Researcher: The starting design is a 64-residue minibinder against a sugar phosphate isomerase/epimerase from Eubacteriales. How does it sit?

Target: MKLVSFERLSVLNLHYFQYSLDYFLDRMVDLGIKNVELLGGHQGMWLDPNEYQDPEPILKKLQSRNLHCPVFTPQNCRFGYQFGVKEPELRKKTFGFFSNGIKLAAALGAKYMEANSGWGYWDEPEEEGLKRAIEMHQMLAEVAEQNNITIVAESLRPQESRIGYSLSQMKRLFDGVNHPNFKVMVDLTAMSVAGESIQDWFDVFGTENIAHAHFQDCNPYGHYIWGQGTRNLREDLEVMVKNGYEGYFTQELTDPAYYLDPFYYDKKNVQNLRMYMED

Starting binder: RPTVEQRANYLVASKDEQVGEYEGMTVDELAEIFADRVLSFPEEAEDKAEFKELFRERYREEYG

This is the structural model for those sequences.
């Protein structure tokens, strides 16, 4: 039974980090993929606080293959620039870095910049990191509005963040930011670690505020191809459809088992997704 | 395409990159999990025994 259009599938290039951008894009064409989520920080997609990669070479690579980049993902995990940062100089650089992420996203023709809560600091009250993350995202949401970008923030895992690994923490962030250009997204792995359901997220935020999805199998920590974790692909798609979700479904694969031969696993995963996604 | 040996060596070297799921597992448990994950297509099923043996050998060489 076909539940969604295959065109709504997007692929993040993260597991291709040991391959060129051209190789990744060619493999997407081979699979009939139309949409990619591009991760910054390698493959010639760099950002700095004061400048960023010339987008034109990247745009030419996309356009020549009839590919689109609806979501840009700056490097934002295990990284010095975080939304909950307290050090004044690093806070200024963080704002510059993510402002340039928004501008690069816009220049690539994206609608969204992927983000998160930040992680804060374990040696202070949670509320302090959350307050700073709210203030940072308020400022960045103004930049996003000026560039016709919507920021989409995902929850992380407890080993990644003090301040944004649960639905309730993300609700506090969302409510505090309170800006039309700041929304949330679901990540099936982070949800699974937190013991949360897709339906819980739609109940709390409403469909209009869940604008993107990282959509992969897990058990519960990993980001796996469908069939290698414990989730049910059909059931998860049915919940997304039932709630009226109209965004992209990004395949995010992060297990070392995939990195040496990522296309091989992409072929299997796309084969599984095509059981429920039609051209 | 990488060989069975190249894939085994890569995963031995990547042992510390996984958070939570693999912590505290024995080499035998890891060999089983990674063989199933790496060799997930039916046409590769015959290579699982070779992968597991190579993985165990390299793991013990690297980590004792």
């Amino acid at each position: 039974m076909k539940l969604v259009s295959f065109e709504r599938l997007s692929v993040l290039n993260l597991h291709y980090f040991q391959y060129s951008l051209d190789y990744f894009l060619d493999r997407m064409v081979d699979l009939g993929i139309k949409n990619v989520e591009l991760l910054g920080g390698h493959q010639g997609m760099w950002l700095d606080p004061n400048e960023y990669q010339d987008p034109e070479p990247i745009l030419k690579k996309l356009q020549s293959r009839n590919l689109h980049c609806p979501v840009f993902t700056p490097q934002n995990c295990r990284f010095g620039y975080q939304f909950g940062v307290k050090e004044p100089e690093l806070r200024k650089k963080t704002f510059g870095f993510f402002s340039n992420g928004i501008k690069l996203a816009a220049a690539l023709g994206a609608k969204y910049m992927e983000a998160n809560s930040g992680w804060g600091y374990w040696d202070e009250p949670e509320e302090e990191g959350l307050k700073r993350a709210i203030e940072m995202h308020q400022m960045l949401a103004e930049v996003a509005e000026q560039n016709n970008i919507t920021i989409v923030a995902e929850s992380l895992r407890p080993q990644e963040s003090r301040i944004g690994y649960s639905l309730s923490q993300m609700k506090r962030l969302f409510d505090g930011v309170n800006h039309p250009n700041f929304k949330v997204m679901v990540d099936l792995t982070a949800m699974s670690v937190a013991g949360e359901s897709i339906q819980d997220w739609f109940d709390v935020f409403g469909t209009e505020n869940i604008a993107h999805a990282h959509f992969q199998d897990c058990n519960p920590y990993g980001h796996y191809i469908w069939g290698q974790g414990t989730r049910n692909l059909r059931e998860d798609l049915e919940v997304m459809v039932k709630n009226g979700y109209e965004g992209y479904f990004t395949q995010e694969l992060t297990d070392p088992a995939y990195y040496l031969d990522p296309f091989y696993y992409d072929k299997k995963n796309v084969q599984n997704l095509r059981m429920y996604m039609e051209d | 395409r990488p060989t069975v040996e190249q894939r085994a060596n890569y995963l031995v070297a990547s042992k510390d990159e996984q958070v939570g799921e693999y912590e505290g597992m024995t080499v035998d448990e890891l060999a089983e999990i990674f063989a199933d994950r790496v060799l997930s297509f039916p046409e590769e099923a015959e290579d699982k025994a070779e992968f597991k043996e190579l993985f165990r050998e390299r793991y013990r060489e690297e980590y004792g």

Modeller: The prediction finds no reliable placement for it. All structures and effects on binding here are computed, with none measured experimentally.

Researcher: The first round changes the binder's tyrosine 22 to leucine and arginine 37 to tryptophan. What happens?

Modeller: The pair comes out behind in the prediction. Neither version docks convincingly, so contacts cannot explain why. The start remains the parent sequence, the best so far, on which each round builds.

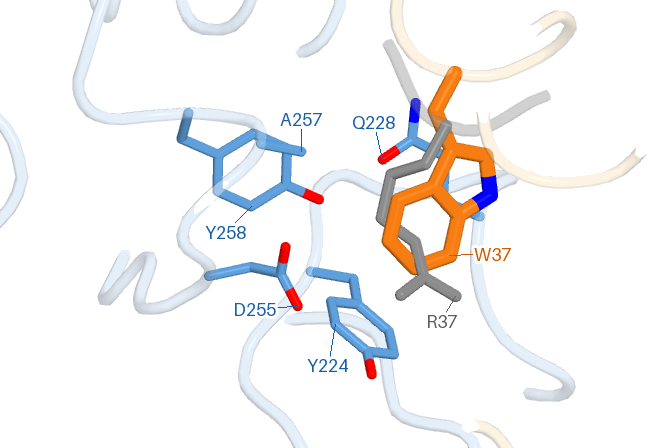
Arginine 37 to tryptophan, old side chain gray and new orange, with target residues including Tyr224, Gln228 and Asp255 in blue. Each close-up shows one of several predicted models, with close polar atoms joined by dashes; the text goes by what most predictions agree on, which may be fewer bonds.

Researcher: What about serine 40 to valine, in a binder loop?

Modeller: It scores above the start and is kept. A defined pose appears, with Val40 packing against the target's helical Tyr264, Tyr265 and Lys268, and its backbone hydrogen-bonding to Tyr264. A small nonpolar branch probably suits those rings and the lysine's hydrocarbon stem better than a hydroxyl does.

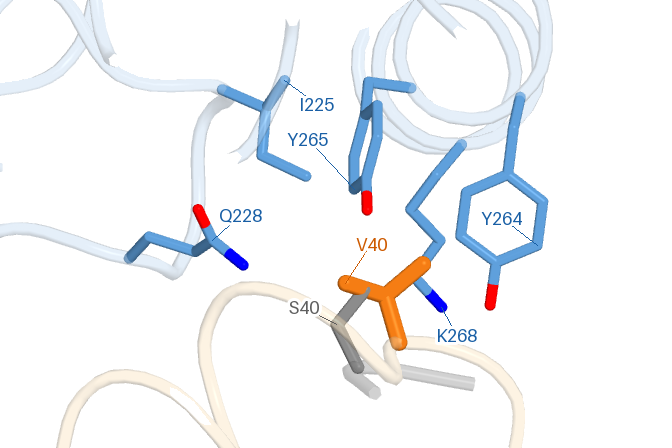
Serine 40 to valine, with target Tyr264, Tyr265 and Lys268.

Researcher: And glutamate 44 to methionine, also in a loop?

Modeller: That underperforms in silico. Glu44 both touches and hydrogen-bonds to target Tyr264, and with methionine the pose becomes uncertain. A polar partner for that tyrosine seems to matter.

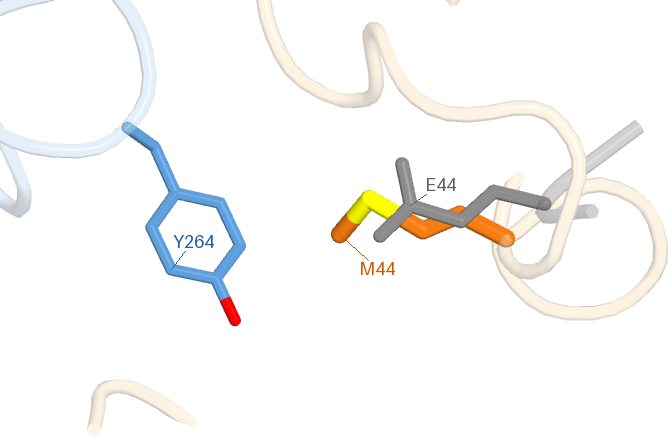
Glutamate 44 to methionine, with target Tyr264.

Researcher: How does valine 40 to glutamate fare?

Modeller: It is inferior by the score, and the binder has no dependable placement. Burying a carboxylate where valine meets the target's tyrosines is probably costly, even with Lys268 nearby. Valine stays.

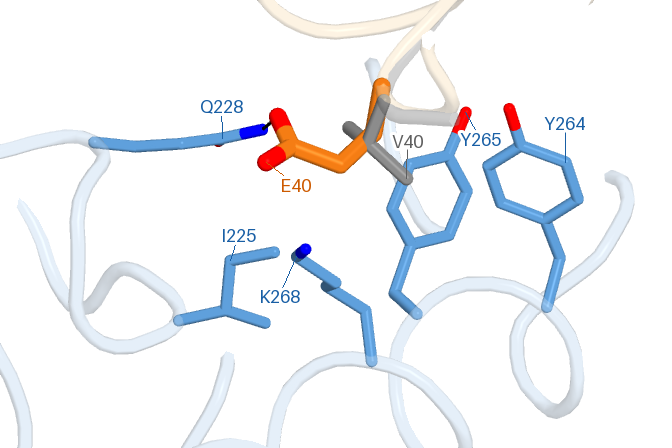
Valine 40 to glutamate, with target Tyr264, Tyr265 and Lys268.

Researcher: Take arginine 7 to phenylalanine, in the binder's first helix.

Modeller: This outperforms the parent sequence in silico and carries forward. Arg7 only grazes the target, whereas Phe7 rests on its Leu260, a plausible hydrophobic match. The binder's Arg1 also gains a hydrogen bond to target Tyr265 and leaves the like-charged Lys267, although Val40 loses its backbone bond.

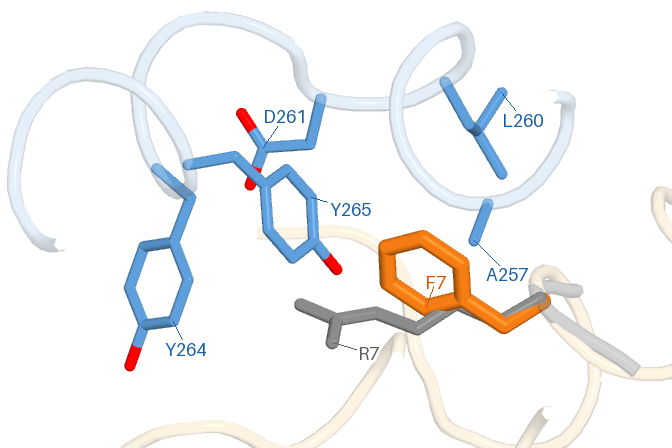
Arginine 7 to phenylalanine, with target Leu260, Asp261, Tyr264 and Tyr265.

Researcher: Next, tyrosine 22 to phenylalanine with arginine 37 to proline?

Modeller: They score far below the parent sequence, with no trustworthy pose. Phenylalanine lacks the hydroxyl through which loop residue Tyr22 can bond to target Asp255. Proline removes an arginine that lies against target Tyr224, Gln228 and Ala257 and hydrogen-bonds to Gln228, and it may distort the binder's second helix. Either could be responsible.

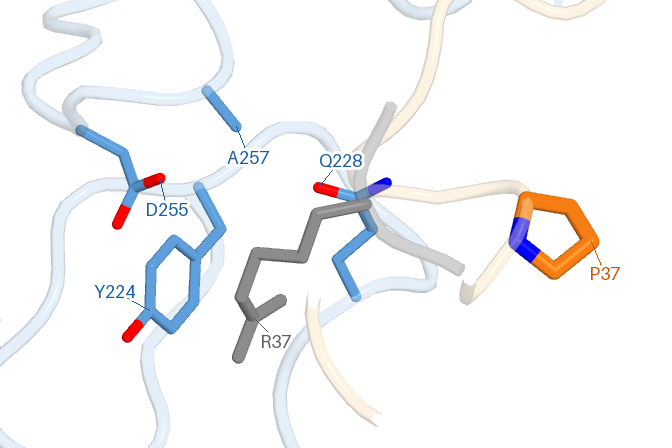
Arginine 37 to proline, laid onto the earlier design's pose, with target Tyr224, Gln228, Asp255 and Ala257.

Researcher: Suppose we combine aspartate 36 to proline, valine 40 to phenylalanine and glutamate 44 to lysine.

Modeller: The combination falls far behind in the prediction and has no settled placement. In the parent sequence, Asp36's backbone bonds to target Gln228, while Val40 and Glu44 meet Tyr264. Helix strain, excess bulk and charge reversal are all possible causes.

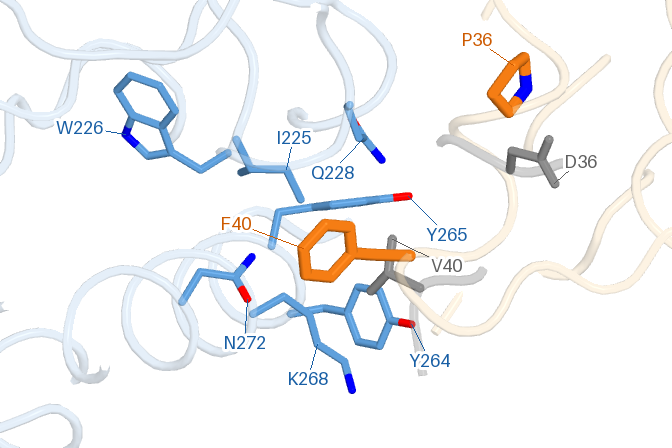
Valine 40 to phenylalanine and aspartate 36 to proline, with target Gln228, Tyr264, Tyr265 and Lys268.

Researcher: What of glutamate 17 to alanine with phenylalanine 41 to tyrosine?

Modeller: The pair is superior by the score, so both stay. Position 17, in the first helix, hardly reaches the target either way, and Tyr41 packs on target Tyr264 and Lys268 as phenylalanine does. Elsewhere, the binder's Asp16 meets target Pro256 and Val40 regains its backbone bond, while Arg1 and Glu21 lose hydrogen bonds. These mixed shifts offer no clear explanation.

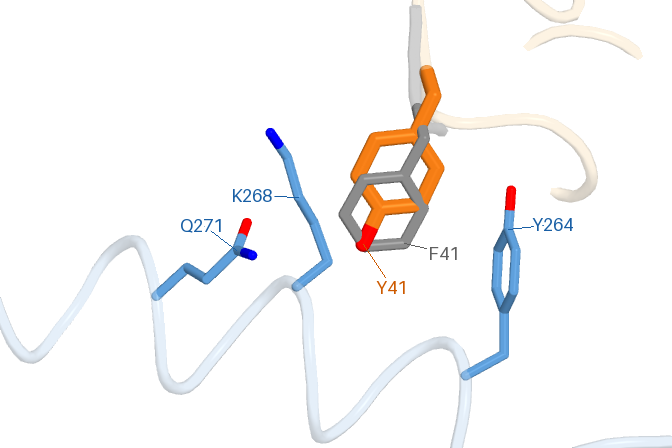
Phenylalanine 41 to tyrosine, with target Tyr264, Lys268 and Gln271.

Researcher: And leucine 39 to phenylalanine?

Modeller: It comes out ahead in the prediction and joins the parent sequence. Both versions of this loop residue merely brush target Tyr264. The binder's Phe34 now reaches target Pro256, so the benefit may be indirect.

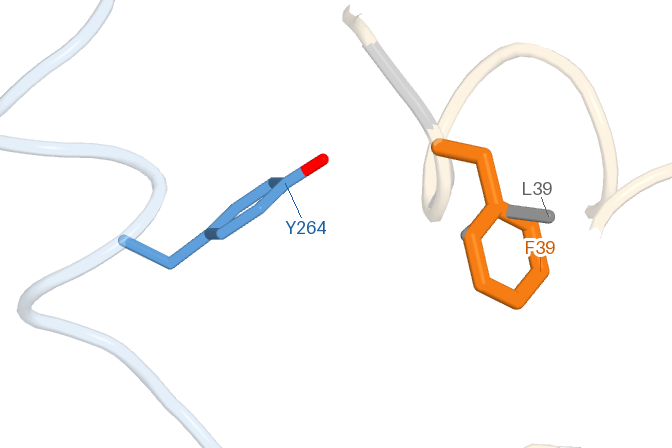
Leucine 39 to phenylalanine, with target Tyr264.

Researcher: Consider serine 14 to valine, arginine 37 to alanine and tyrosine 41 to alanine.

Modeller: Together they underperform by a wide margin in silico. Ala37 keeps the backbone bond to target Gln228 but loses arginine's packing, its hydrogen bond to Tyr224 and its salt bridge with Asp255. Ala41 gives up most of the contact with target Tyr264 and Lys268. Val14, in the first helix, gains packing on target Pro256, apparently too little to compensate.

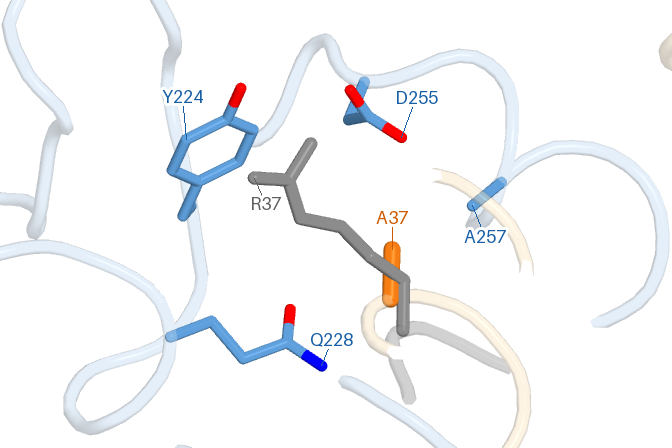
Arginine 37 to alanine, with target Tyr224, Gln228, Asp255 and Ala257.

Researcher: How about tyrosine 10 to methionine with glutamate 44 to lysine?

Modeller: That is greatly inferior by the score. Tyr10, in the first helix, spans target Tyr259 and Leu260, while methionine reaches only the leucine. Lys44 loses glutamate's hold on target Tyr264. This fits the earlier preference for Glu44, though the blame cannot be divided.

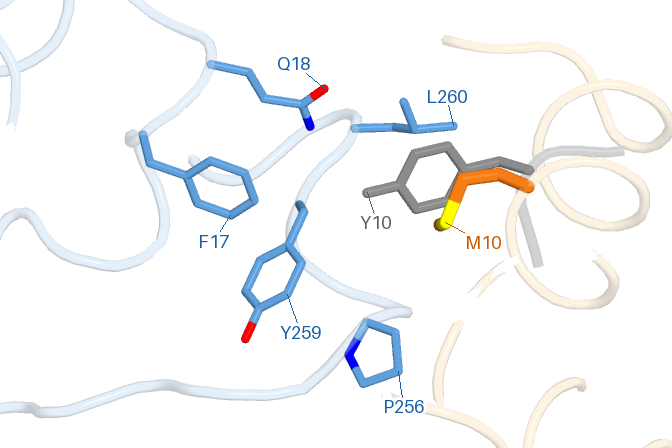
Tyrosine 10 to methionine, with target Gln18, Tyr259 and Leu260.

Researcher: And serine 14 to methionine with arginine 37 to tryptophan?

Modeller: They land far below the parent sequence in score, and the pose is unresolved. Ser14 barely meets the target, so I suspect tryptophan, which cannot replace arginine's charge pairing with target Asp255. Crowding by methionine is also possible.

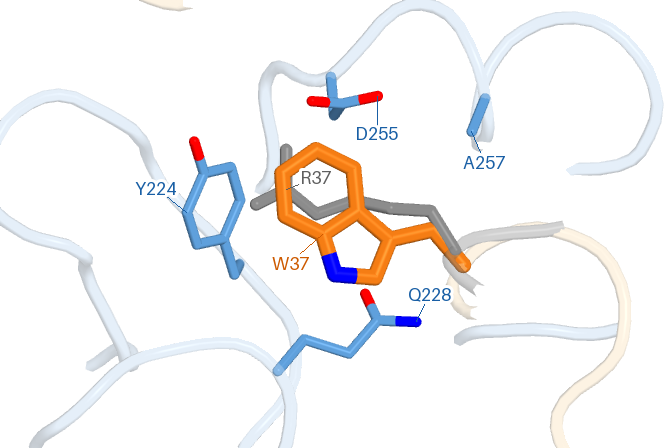
Arginine 37 to tryptophan, with target Tyr224, Gln228, Asp255 and Ala257.

Researcher: What follows from arginine 1 to aspartate, phenylalanine 39 to leucine and tyrosine 41 to arginine?

Modeller: The trio comes out far behind in the prediction. At the binder's N-terminus, a salt bridge with target Asp261 becomes a likely repulsion. Leu39 undoes a favorable substitution, and Arg41 only skims target Tyr264, where tyrosine packs. The binder's Asp36, Val40 and Glu44 also lose hydrogen bonds.

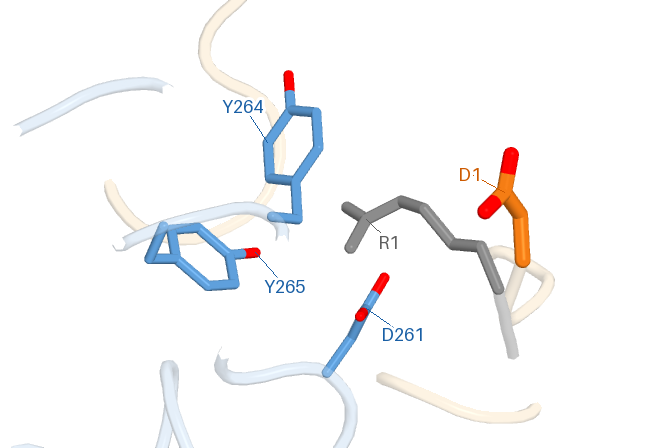
Arginine 1 to aspartate, with target Asp261, Tyr264 and Tyr265.

Researcher: Now take glutamine 18 to phenylalanine, glycine 20 to tyrosine and glutamate 21 to aspartate, all in one binder loop.

Modeller: These outperform the parent sequence in silico and are all retained. Where glycine has no lasting contact, Tyr20 packs against target Arg157, Gln159 and Tyr221. Asp21 keeps glutamate's hydrogen bond to target Tyr224, adds bonds to the backbone of Tyr221 and Gly222, and nestles against Asn219 and Tyr221. Its shorter carboxylate may fit that loop more closely. Phe18 just brushes target Pro256, which the binder's Asp16, Tyr22 and Phe34 stop packing against. No substitution can take sole credit.

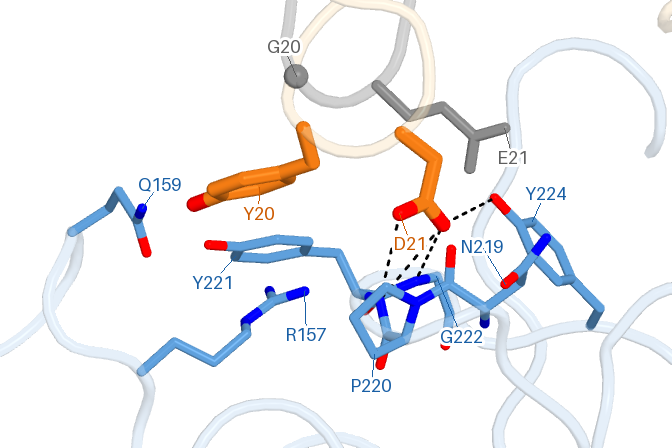
Glutamate 21 to aspartate and glycine 20 to tyrosine, with target Arg157, Gln159, Asn219, Tyr221, Gly222 and Tyr224.

Researcher: What about aspartate 21 to leucine, valine 38 to asparagine and valine 40 to isoleucine?

Modeller: They score far below the parent sequence. Leucine cannot make Asp21's side-chain hydrogen bonds, a likely cost. Asn38, in the second helix, bonds to target Tyr264 and Tyr265 but loses valine's packing on Ala257. Ile40 keeps most of valine's contacts, except target Tyr265.

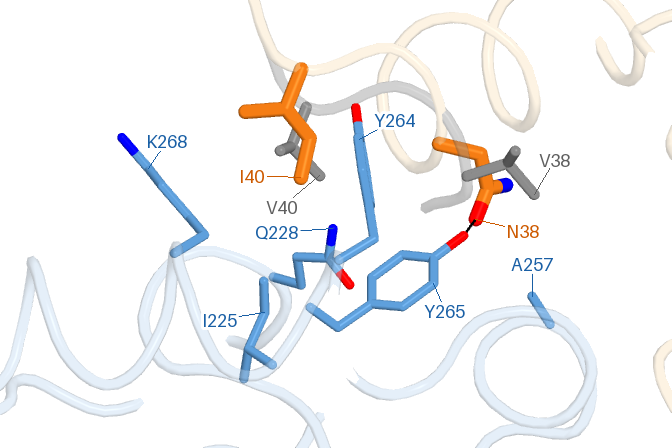
Valine 40 to isoleucine and valine 38 to asparagine, with target Ala257, Tyr264, Tyr265 and Lys268.

Researcher: And tyrosine 10 to aspartate with valine 40 to glutamine?

Modeller: This pair is inferior by the score. Asp10 still touches target Leu260 but loses tyrosine's packing on Tyr259 and its hydrogen bond to the target's Gln18. Gln40 trades target Tyr265 for Ile225 and a bond to Gln228, while the binder's Asp36 and Val38 lose contacts. The new polar bond apparently does not cover the losses.

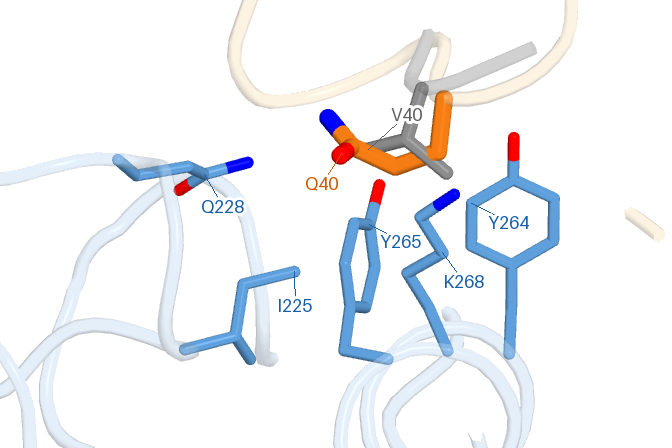
Valine 40 to glutamine, with target Ile225, Gln228, Tyr264, Tyr265 and Lys268.

Researcher: Which design is best overall?

Modeller: The parent sequence carrying Phe7, Ala17, Phe18, Tyr20, Asp21, Phe39, Val40 and Tyr41. It scores far above the start, and its modelled interface is confident.

Final binder: RPTVEQFANYLVASKDAFVYDYEGMTVDELAEIFADRVFVYPEEAEDKAEFKELFRERYREEYG

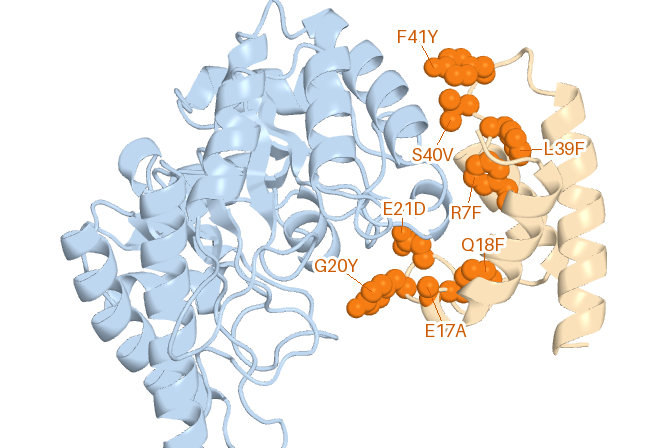
The whole final complex, target pale blue and binder pale orange, with side chains that differ from the start as orange spheres.

Researcher: What does this target want from a binder?

Modeller: At the target's Tyr264, Tyr265 and Lys268, the predictions favor a compact nonpolar Val40, flanked by an aromatic Tyr41 and a hydrogen-bonding Glu44. Around target Tyr259 and Leu260, they favor rings at binder positions 7 and 10, with Arg1 facing Asp261 and Val38 on Ala257. Along the target's loops, they favor Tyr20 for packing, a short acidic Asp21 for backbone bonds, Tyr22 for Asp255, and Arg37 for Tyr224 and Gln228. Phe39 helps with little direct contact.

Single substitutions argue against glutamate at binder position 40 and methionine at 44. Combined ones suggest, less firmly, avoiding prolines in the second helix, charge reversals at 1 and 44, a nonpolar residue at 21, and loss of Arg37 or the rings at 10 and 41. Whether any of these designs really binds is unknown.